A nanobody against a CBS domain-containing protein

The nanobody covered a mixed surface on its target, a CBS domain-containing protein. The patch included a helical stretch with several acidic side chains, a few hydrophobic residues on strands, and two largely polar loops, one ending in an arginine. All structures and binding effects here were model predictions, and experiments might show something different.

Target sequence: MLLVRHIMKKNVLVLTEDATVKDTLDLMLENYAGSVVIVDKETGRKPIGIVTERDILSKIVNLRKPLETPIKEIMSSPVITISPDEPVEKAAELMTEKKIKKLPVVENGELVGIITLTDIVASGVKLEEAVLRELARWFPIRKRQLMGG

Starting nanobody sequence: QVQLVESGGGLVQTGDSLRLSCAASGRTVSIVAMGWFRQAPGKERELVAAIYWGDGRTYYADFAKGRFTISRDNAKNMLYLRMSSLKPEDTAVYYCAARQFFSTDFDPSNFQYWGQGTQVTVSS

Modelled complex:
Amino acid sequence: MLLVRHIMKKNVLVLTEDATVKDTLDLMLENYAGSVVIVDKETGRKPIGIVTERDILSKIVNLRKPLETPIKEIMSSPVITISPDEPVEKAAELMTEKKIKKLPVVENGELVGIITLTDIVASGVKLEEAVLRELARWFPIRKRQLMGG
Amino acid sequence: QVQLVESGGGLVQTGDSLRLSCAASGRTVSIVAMGWFRQAPGKERELVAAIYWGDGRTYYADFAKGRFTISRDNAKNMLYLRMSSLKPEDTAVYYCAARQFFSTDFDPSNFQYWGQGTQVTVSS
């Protein structure tokens, strides 16, 4: 059985909760990334949220808010996470249920990785037909995989 | 877009102490961890010590435990390595490194920014 720990990325792009939208955009651009995991400022190892390019576009740019806005104000919170010991199929089911493409992977309350829809597709795991149908409906997998991020 | 500049290297005698410094500038708000690495001629770059920038948790290579101390000054964006009881086998170029990605290991490939290095030579 293929587990989340077998396909997750171990390097995770993060910022602390008191970072700004400007900091987040700069980090995304430097790393060609579409999202950043937000961690607590006390340890820097506990995920508390996630911010995507779409979040910034919809919550800052469209509303004409300043780039100095703290990222905590727009991040998705509480963050939805998964254990590295869960089957990859469970990650896919959770992504479908919550309509998200990325899950921080948490062990003992601390960040250990990140799993993406792209990782699951690339793994070749067989998913339930209903899950595949929902993923294709919400996420054009082929296009997004080729664009990276 | 983080620049790192090391200083404090040089020629010392066996048993001496030396303090290395590293100044970080640029987009430092995104630094997750920093570390010291070393590379002797003909060898691969290896971890000496690392520190998480947030809470200051430290990690040391086995050869460094008890002899070397990593520390940071967040207000000045400075990283330090105090090396004591130096031995000829500590002779190497020492590099300051920083990373923007969270990771649970300290392999050199996980660090995005590197200084140019400072030579430490320990004579018999």
């Amino acid at each position: 059985m293929l587990l989340v720990r077998h396909i997750m990325k171990k390097n995770v792009l993060v910022l602390t909760e008191d970072a700004t939208v400007k900091d987040t955009l700069d980090l995304m651009l430097e790393n060609y990334a579409g999202s950043v995991v937000i961690v607590d400022k006390e340890t820097g190892r506990k995920p508390i949220g996630i911010v995507t390019e779409r979040d910034i576009l919809s919550k800052i740019v469209n509303l004409r808010k300043p780039l100095e806005t703290p990222i905590k104000e727009i991040m998705s919170s509480p963050v939805i996470t998964i254990s590295p010991d869960e089957p990859v199929e469970k990650a896919a089911e959770l992504m479908t249920e919550k309509k998200i493409k990325k899950l921080p992977v948490v062990e003992n309350g601390e960040l250990v990785g990140i799993i993406t829809l792209t990782d699951i597709v690339a793994s070749g795991v067989k998913l339930e037909e209903a899950v595949l149908r929902e993923l294709a409906r919400w996420f054009p997998i082929r296009k997004r995989q080729l664009m990276g991020g | 877009q983080v620049q790192l500049v090391e200083s404090g290297g040089g020629l010392v005698q066996t048993g001496d102490s030396l303090r290395l410094s590293c100044a970080a500038s640029g987009r430092t708000v995104s630094i997750v961890a920093m570390g010291w690495f070393r590379q002797a001629p003909g060898k691969e770059r290896e971890l000496v010590a690392a520190i998480y920038w947030g809470d200051g948790r430290t990690y040391y290579a086995d050869f460094a435990k008890g002899r070397f101390t990593i520390s940071r000054d967040n207000a000045k964006n400075m990283l330090y390595l105090r090396m004591s009881s130096l031995k000829p086998e500590d002779t190497a170029v020492y590099y300051c490194a920083a990373r923007q990605f969270f990771s649970t290991d300290f392999d050199p490939s996980n660090f995005q920014y590197w200084g140019q290095g400072t030579q430490v030579t320990v004579s018999s």

Numbering ran sequentially along each chain, without an antibody scheme. At the start, the binder's CDR1 lay against the target's helix at D23, D26 and E30, while CDR2 met the loop carrying T43 and R45. CDR3 ran along the target's N11 to V14 and reached L27 and N31. Each mutant was built on the best design so far, the incumbent, and compared with it. Mutations always refer to the binder.

The first mutant was V32→Q in CDR1, where the valine only grazed the target's V14. Introducing it gave no real shift in predicted binding, and the starting design stayed. The longer glutamine rested more fully against V14, but a polar amide may have had little to gain from a hydrophobic neighbour.

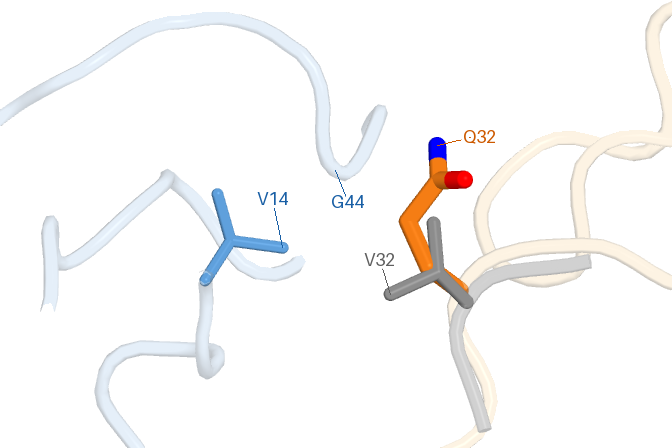
V32→Q beside the target's V14 and G44, with the old side chain in gray, the new one in orange and target residues in blue. The close-ups each come from a single predicted structure, whose polar contacts are dashed; the text counts only contacts that most of the models share.

F102→L changed a CDR3 residue that lay against the target's V14, R45 and L111 and made a backbone-to-backbone hydrogen bond with V12. Assessed against the target, this mutant showed a gain in predicted affinity and became the incumbent. Leucine kept the hydrogen bond and the same neighbours, so the contacts alone did not explain the gain. A smaller, more flexible hydrophobic side chain may simply have fitted the space better than the ring.

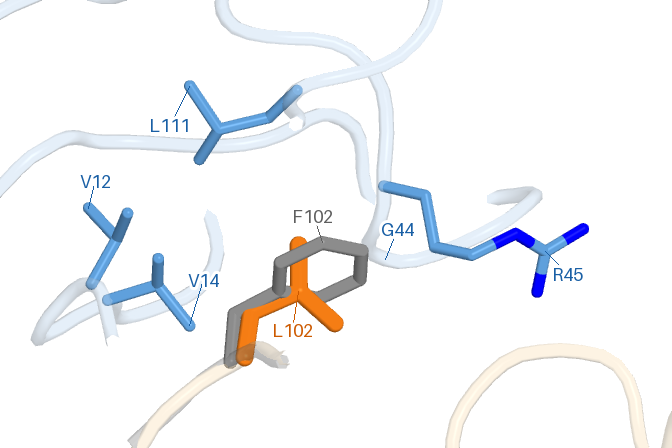
F102→L with the target's V12, V14, G44, R45 and L111.

R27→I/R57→Y replaced two arginines. In CDR1, R27 touched the target's D26 and formed a salt bridge with E30. In CDR2, R57 formed one with the target's E110 but also lay against the like-charged R45. Predicted affinity was essentially unaltered, and the pair was dropped. I27 had no steady contact and Y57 only brushed R45. Elsewhere, the binder's S30 settled against the target's L27 and Q100 gained a hydrogen bond to the target's E30, while F101 left N31. These new contacts and relief from charge repulsion may have offset the lost salt bridges.

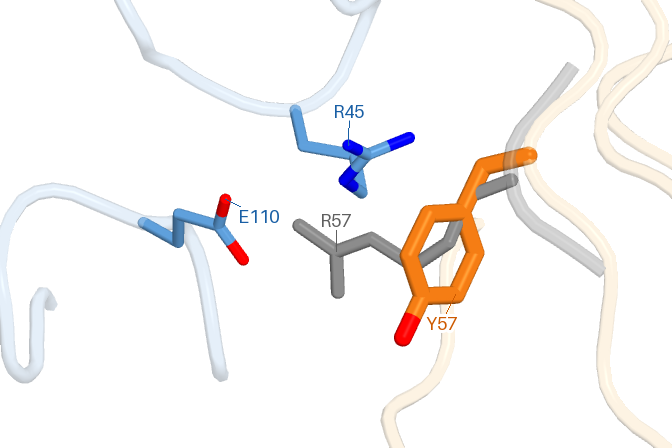
R57→Y with the target's R45 and E110.

D55→Q/R57→S altered R57 together with its CDR2 neighbour D55, which touched the target's T43 and formed a salt bridge with R45. Modelled affinity fell far below the incumbent's. Q55 still met T43, S57 hardly reached R45, and both salt bridges were gone. Since R57 had just been replaced without net cost, the lost negative charge at 55 was the likelier cause, although the mutant did not separate the two.

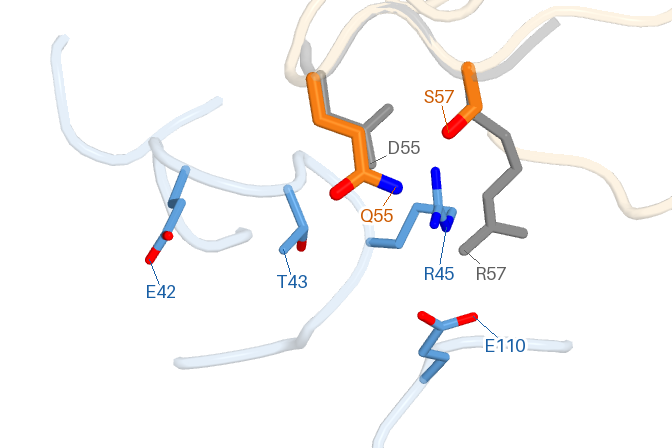
D55→Q/R57→S with the target's E42, T43, R45 and E110.

Y52→I removed a CDR2 tyrosine that rested against the target's R45. The prediction, in short, was much worse binding. Isoleucine made only glancing contact with T43 and R45. An aromatic ring offers a broad face to an arginine and can attract its positive charge, and a short branched side chain probably could not stand in for it.

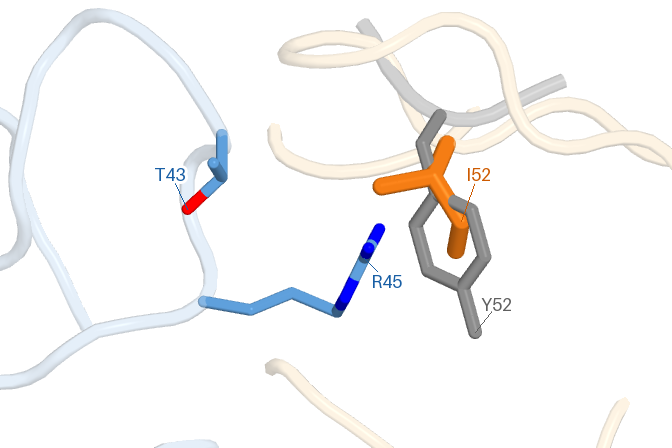
Y52→I with the target's T43 and R45.

L102→I/S103→V changed the leucine beside the target's V14, R45 and L111, and the next CDR3 residue, which hydrogen-bonded to the target's N11. Carrying both, the nanobody was predicted to be a far weaker binder than the incumbent. I102 kept the leucine's contacts, including the backbone bond to V12. V103 touched N11 but could not hydrogen-bond through its side chain, and the binder's N110 lost its own bond to N11. The missing polar contacts were one plausible cause, and two adjacent beta-branched residues may also have strained the loop.

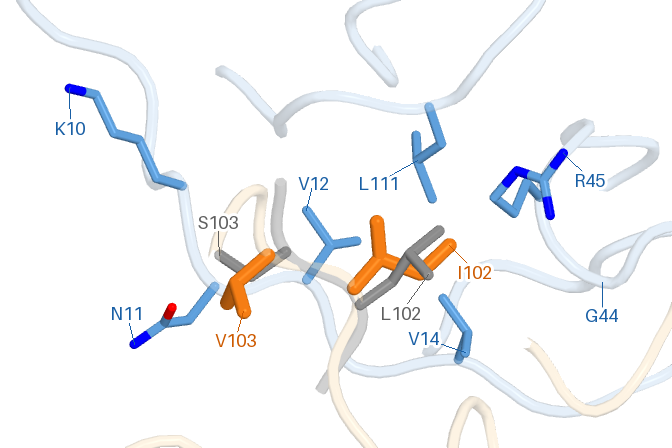
L102→I/S103→V with the target's K10, N11, V12, V14, G44, R45 and L111.

D55→S/R57→S returned to the CDR2 pair that formed salt bridges with the target's R45 and E110, respectively. Introducing the two serines brought a steep decline in predicted binding. S55 stayed against T43, while S57 had no lasting contact. Neither a long nor a short neutral residue at 55 had made up for the charge, though both were tried alongside serine at 57.

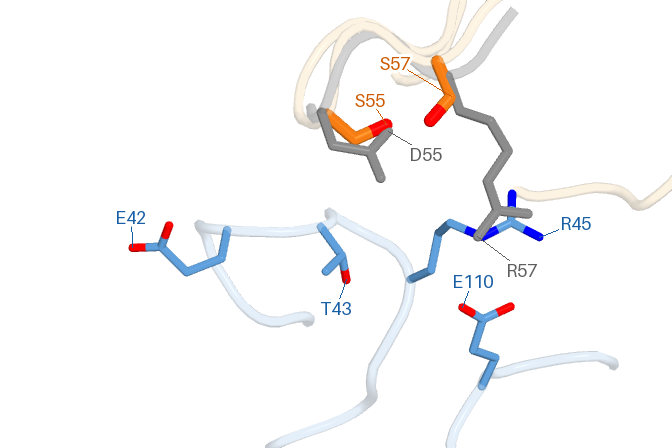
D55→S/R57→S with the target's E42, T43, R45 and E110.

F101→Y/L102→E altered the hydrophobic centre of CDR3. F101 lay against the target's N11, V12, L13 and N31, and L102 sat among V14, R45 and L111. Against the target, this mutant showed a large loss in computed affinity. It could not be placed with confidence, so no new contacts could be read. Putting a carboxylate beside V14 and L111 was probably costly even with R45 nearby, but the tyrosine's added hydroxyl could also have contributed.

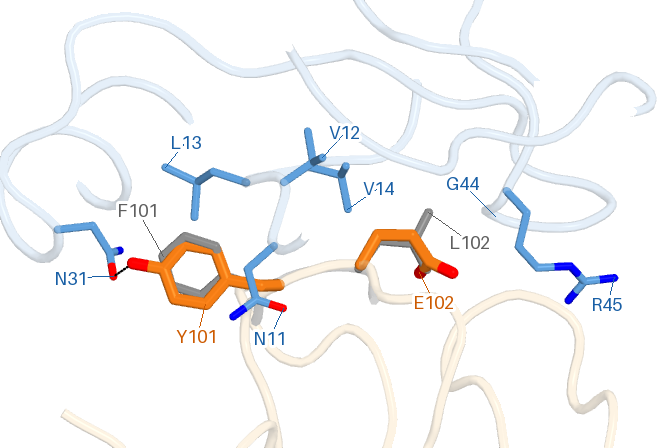
F101→Y/L102→E with the target's N11, V12, L13, V14, N31, G44 and R45.

S30→T added a methyl group to a CDR1 serine that lightly touched the target's L15 and L27. Predicted affinity stayed in the same class, and the serine was retained. Threonine made fuller contact with both leucines, but the added surface was apparently too small to matter.

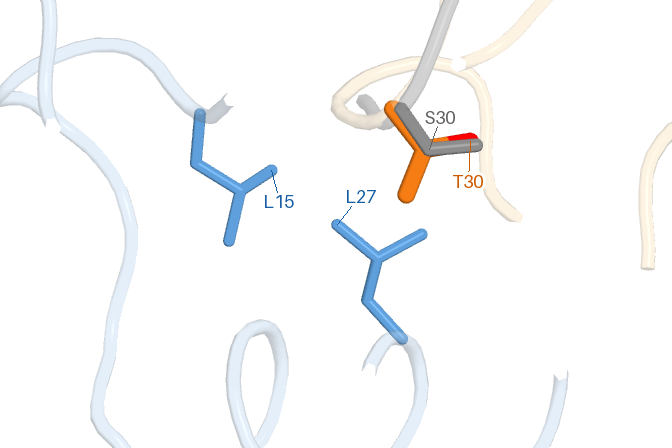
S30→T with the target's L15 and L27.

S103→N/N110→L changed two CDR3 residues that both hydrogen-bonded to the target's N11. Predicted affinity increased relative to the incumbent, and both mutations were carried forward. N103 kept a bond to N11 and also reached the target's K10, while L110 only skimmed N11. The binder's Q100 and Q112 gained hydrogen bonds to the target's E30 and N31, respectively, and F101 lost contact with N31. The loop may have settled more favorably against the helix, but neither mutation could be credited alone.

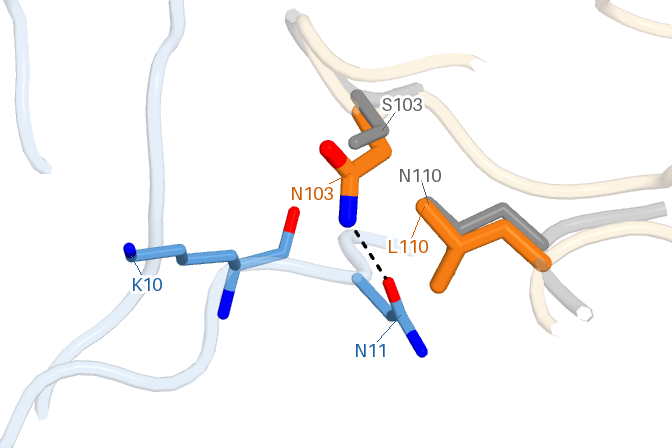
S103→N/N110→L with the target's K10 and N11.

D55→N/L110→F swapped the aspartate paired with the target's R45 for its neutral amide and enlarged the leucine near the target's N11. The short version was likely much worse binding. N55 touched T43 and hydrogen-bonded to its backbone, but the salt bridge was gone. F110 lay against N11 and F101 regained N31, while the binder's Q1 and Q112 lost hydrogen bonds to the target's E30 and N31. The phenylalanine may have disturbed CDR3, but losing the charge at 55 was the feature shared with the earlier D55 mutants.

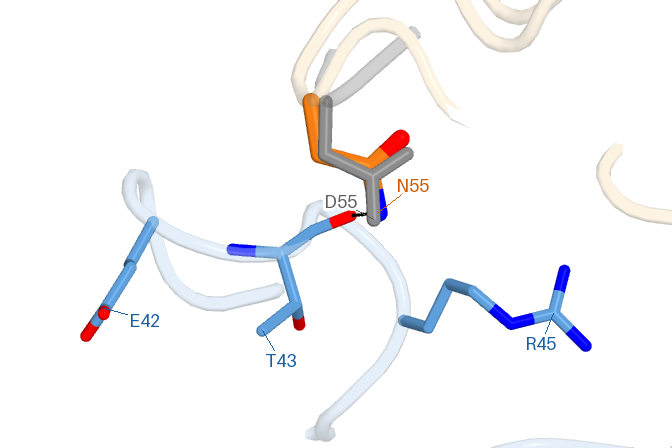
D55→N with the target's E42, T43 and R45.

F101→N/N103→G replaced the ring lying along the target's N11, V12 and L13, and the asparagine that touched K10 and bonded to N11. With this pair, the nanobody was probably a weaker binder than the incumbent. N101 kept the same neighbours, but G103 was almost out of reach of K10 and N11. The binder's R99 gained a hydrogen bond to N11 and L110 moved against it, while Q112 lost its bond to N31. Less hydrophobic surface at 101 and a looser loop without the bond from 103 could each have contributed.

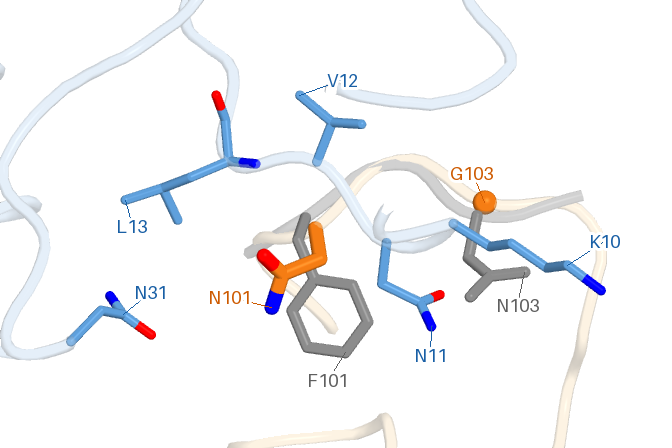
F101→N/N103→G with the target's K10, N11, V12, L13 and N31.

G54→S/R57→L changed a CDR2 glycine that scarcely met the target's T43, along with the arginine lying between the target's R45 and E110. Introducing them improved predicted binding, and this mutant became the incumbent. S54 sat against T43, L57 only brushed R45, and F101 lost contact with V12. The salt bridge to E110 was given up, but so was the repulsion with R45, and this time D55 remained. That trade and the fuller contact at 54 were both plausible contributors.

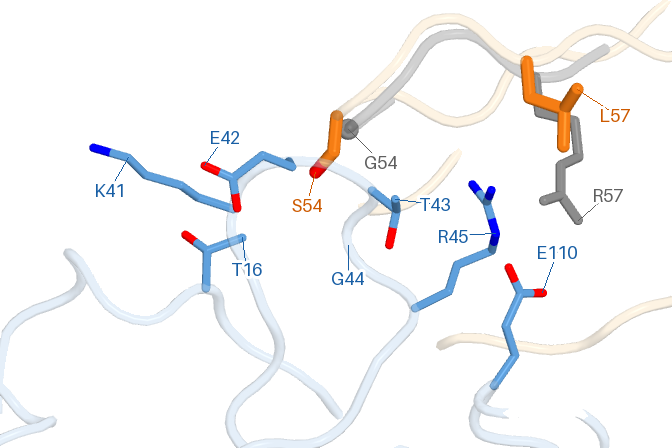
G54→S/R57→L with the target's T16, K41, E42, T43, G44, R45 and E110.

S30→T/S54→R changed the serine near the target's L15 and L27 and the new serine against T43. The mutant showed no appreciable change in computed affinity and was not kept. T30 rested on L27. R54 spread over the target's T16, K41, T43 and G44, hydrogen-bonding to T16 and to the backbone of K41. The cost of ordering a long side chain, and of placing its charge near a lysine, may have cancelled those additions.

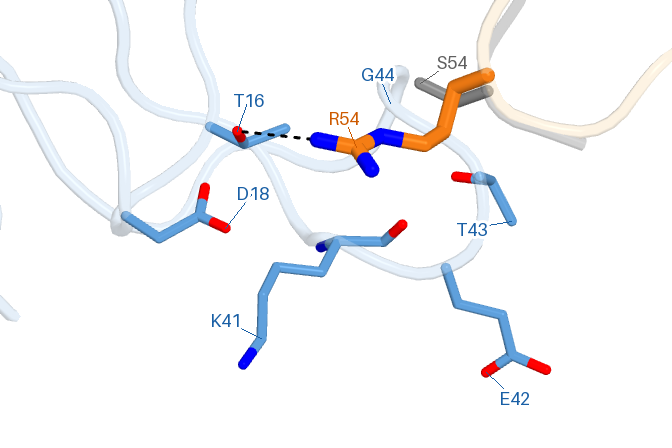
S54→R with the target's T16, D18, K41, E42, T43 and G44.

S54→N changed only the serine against the target's T43. Predicted affinity was again about the same, so S54 stayed. Asparagine touched T43 and G44 and hydrogen-bonded to the backbone of K41, a bond that perhaps did little more than replace one to water.

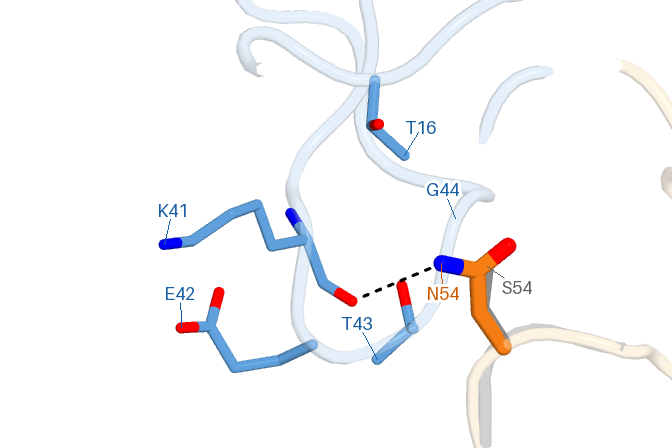
S54→N with the target's T16, K41, E42, T43 and G44.

R27→H/S54→H replaced that serine and the CDR1 arginine, which in this incumbent formed a salt bridge with the target's D26 while sitting near the like-charged K22. Modelled affinity roughly matched the incumbent's, and neither mutation was kept. H27 lay against D23 and D26, H54 against T16 and G44, and F101 regained V12. Losing an attraction and a repulsion together may have evened out at 27, and position 54 again appeared tolerant.

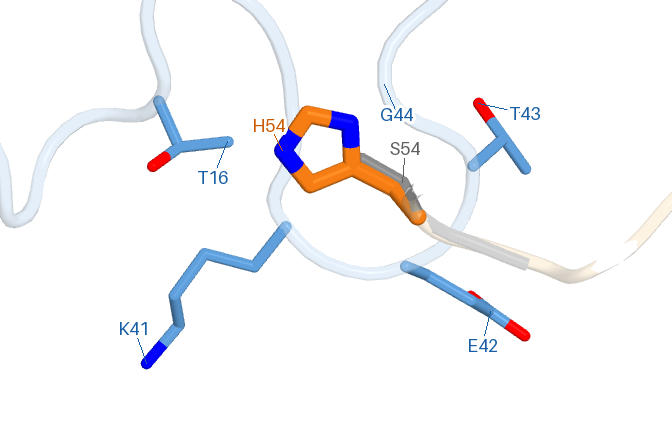
S54→H with the target's T16, K41, E42, T43 and G44.

V32→L enlarged the CDR1 valine, which by now rested against the target's V14. In brief, binding was predicted to be much worse. Leucine still met V14, and F101 gained contact with V12 and N31. However, the binder's Q1 and Q100 lost their hydrogen bonds to the target's E30, and R27 lost its salt bridge with D26. Glutamine had been tolerated here in the starting design, so length alone was an unlikely explanation. Leucine's bulky fork may have shifted this later design away from the helix.

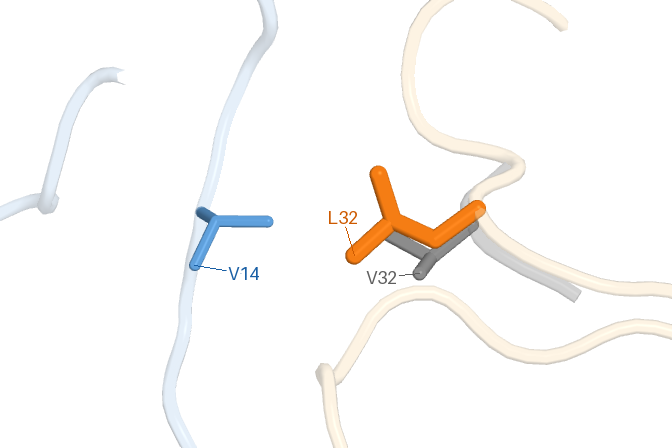
V32→L with the target's V14.

The best design overall carried G54→S/R57→L/F102→L/S103→N/N110→L. Its modelled interface was confident, and it was predicted to bind far better than the starting nanobody.

Final nanobody sequence: QVQLVESGGGLVQTGDSLRLSCAASGRTVSIVAMGWFRQAPGKERELVAAIYWSDGLTYYADFAKGRFTISRDNAKNMLYLRMSSLKPEDTAVYYCAARQFLNTDFDPSLFQYWGQGTQVTVSS

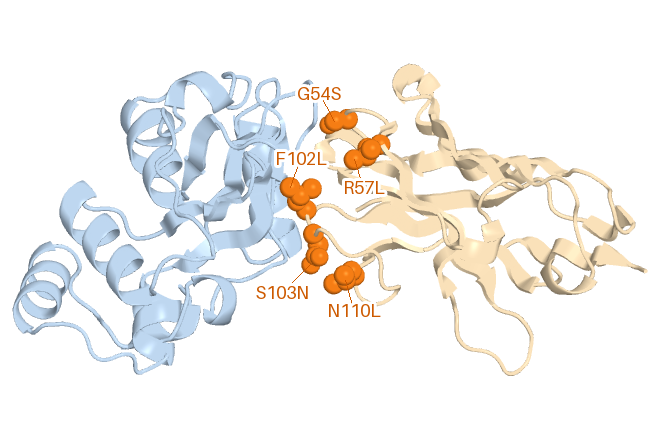
The final complex, with the target in pale blue, the binder in pale orange and side chains that differ from the start as orange spheres.

For this target, the predictions favored a hydrophobic centre in CDR3 with polar contacts around it. Binder position 102 did best as leucine, fitting against the target's V14, R45 and L111 while its backbone bonded to V12. Beside it, they favored phenylalanine at 101 along N11 and L13, and a hydrogen-bonding residue at 103 for N11, with asparagine there and leucine at 110 succeeding as a pair. The binder's Q1, Q100, Q112 and Y113 supplied hydrogen bonds to the helix at E30 and N31.

Around the target's R45, the predictions favored an aromatic residue at binder position 52 and a negative charge at 55, with no need for arginine at 57. Positions 27, 30 and 54 tolerated the changes tried, but extra contacts beyond those of the final design brought no predicted gain. The changes to avoid were isoleucine at 52 and leucine at 32 and, on the evidence of paired mutations only, neutralizing D55, making the 101–102 centre polar or charged, or removing the hydrogen-bonding side chain at 103.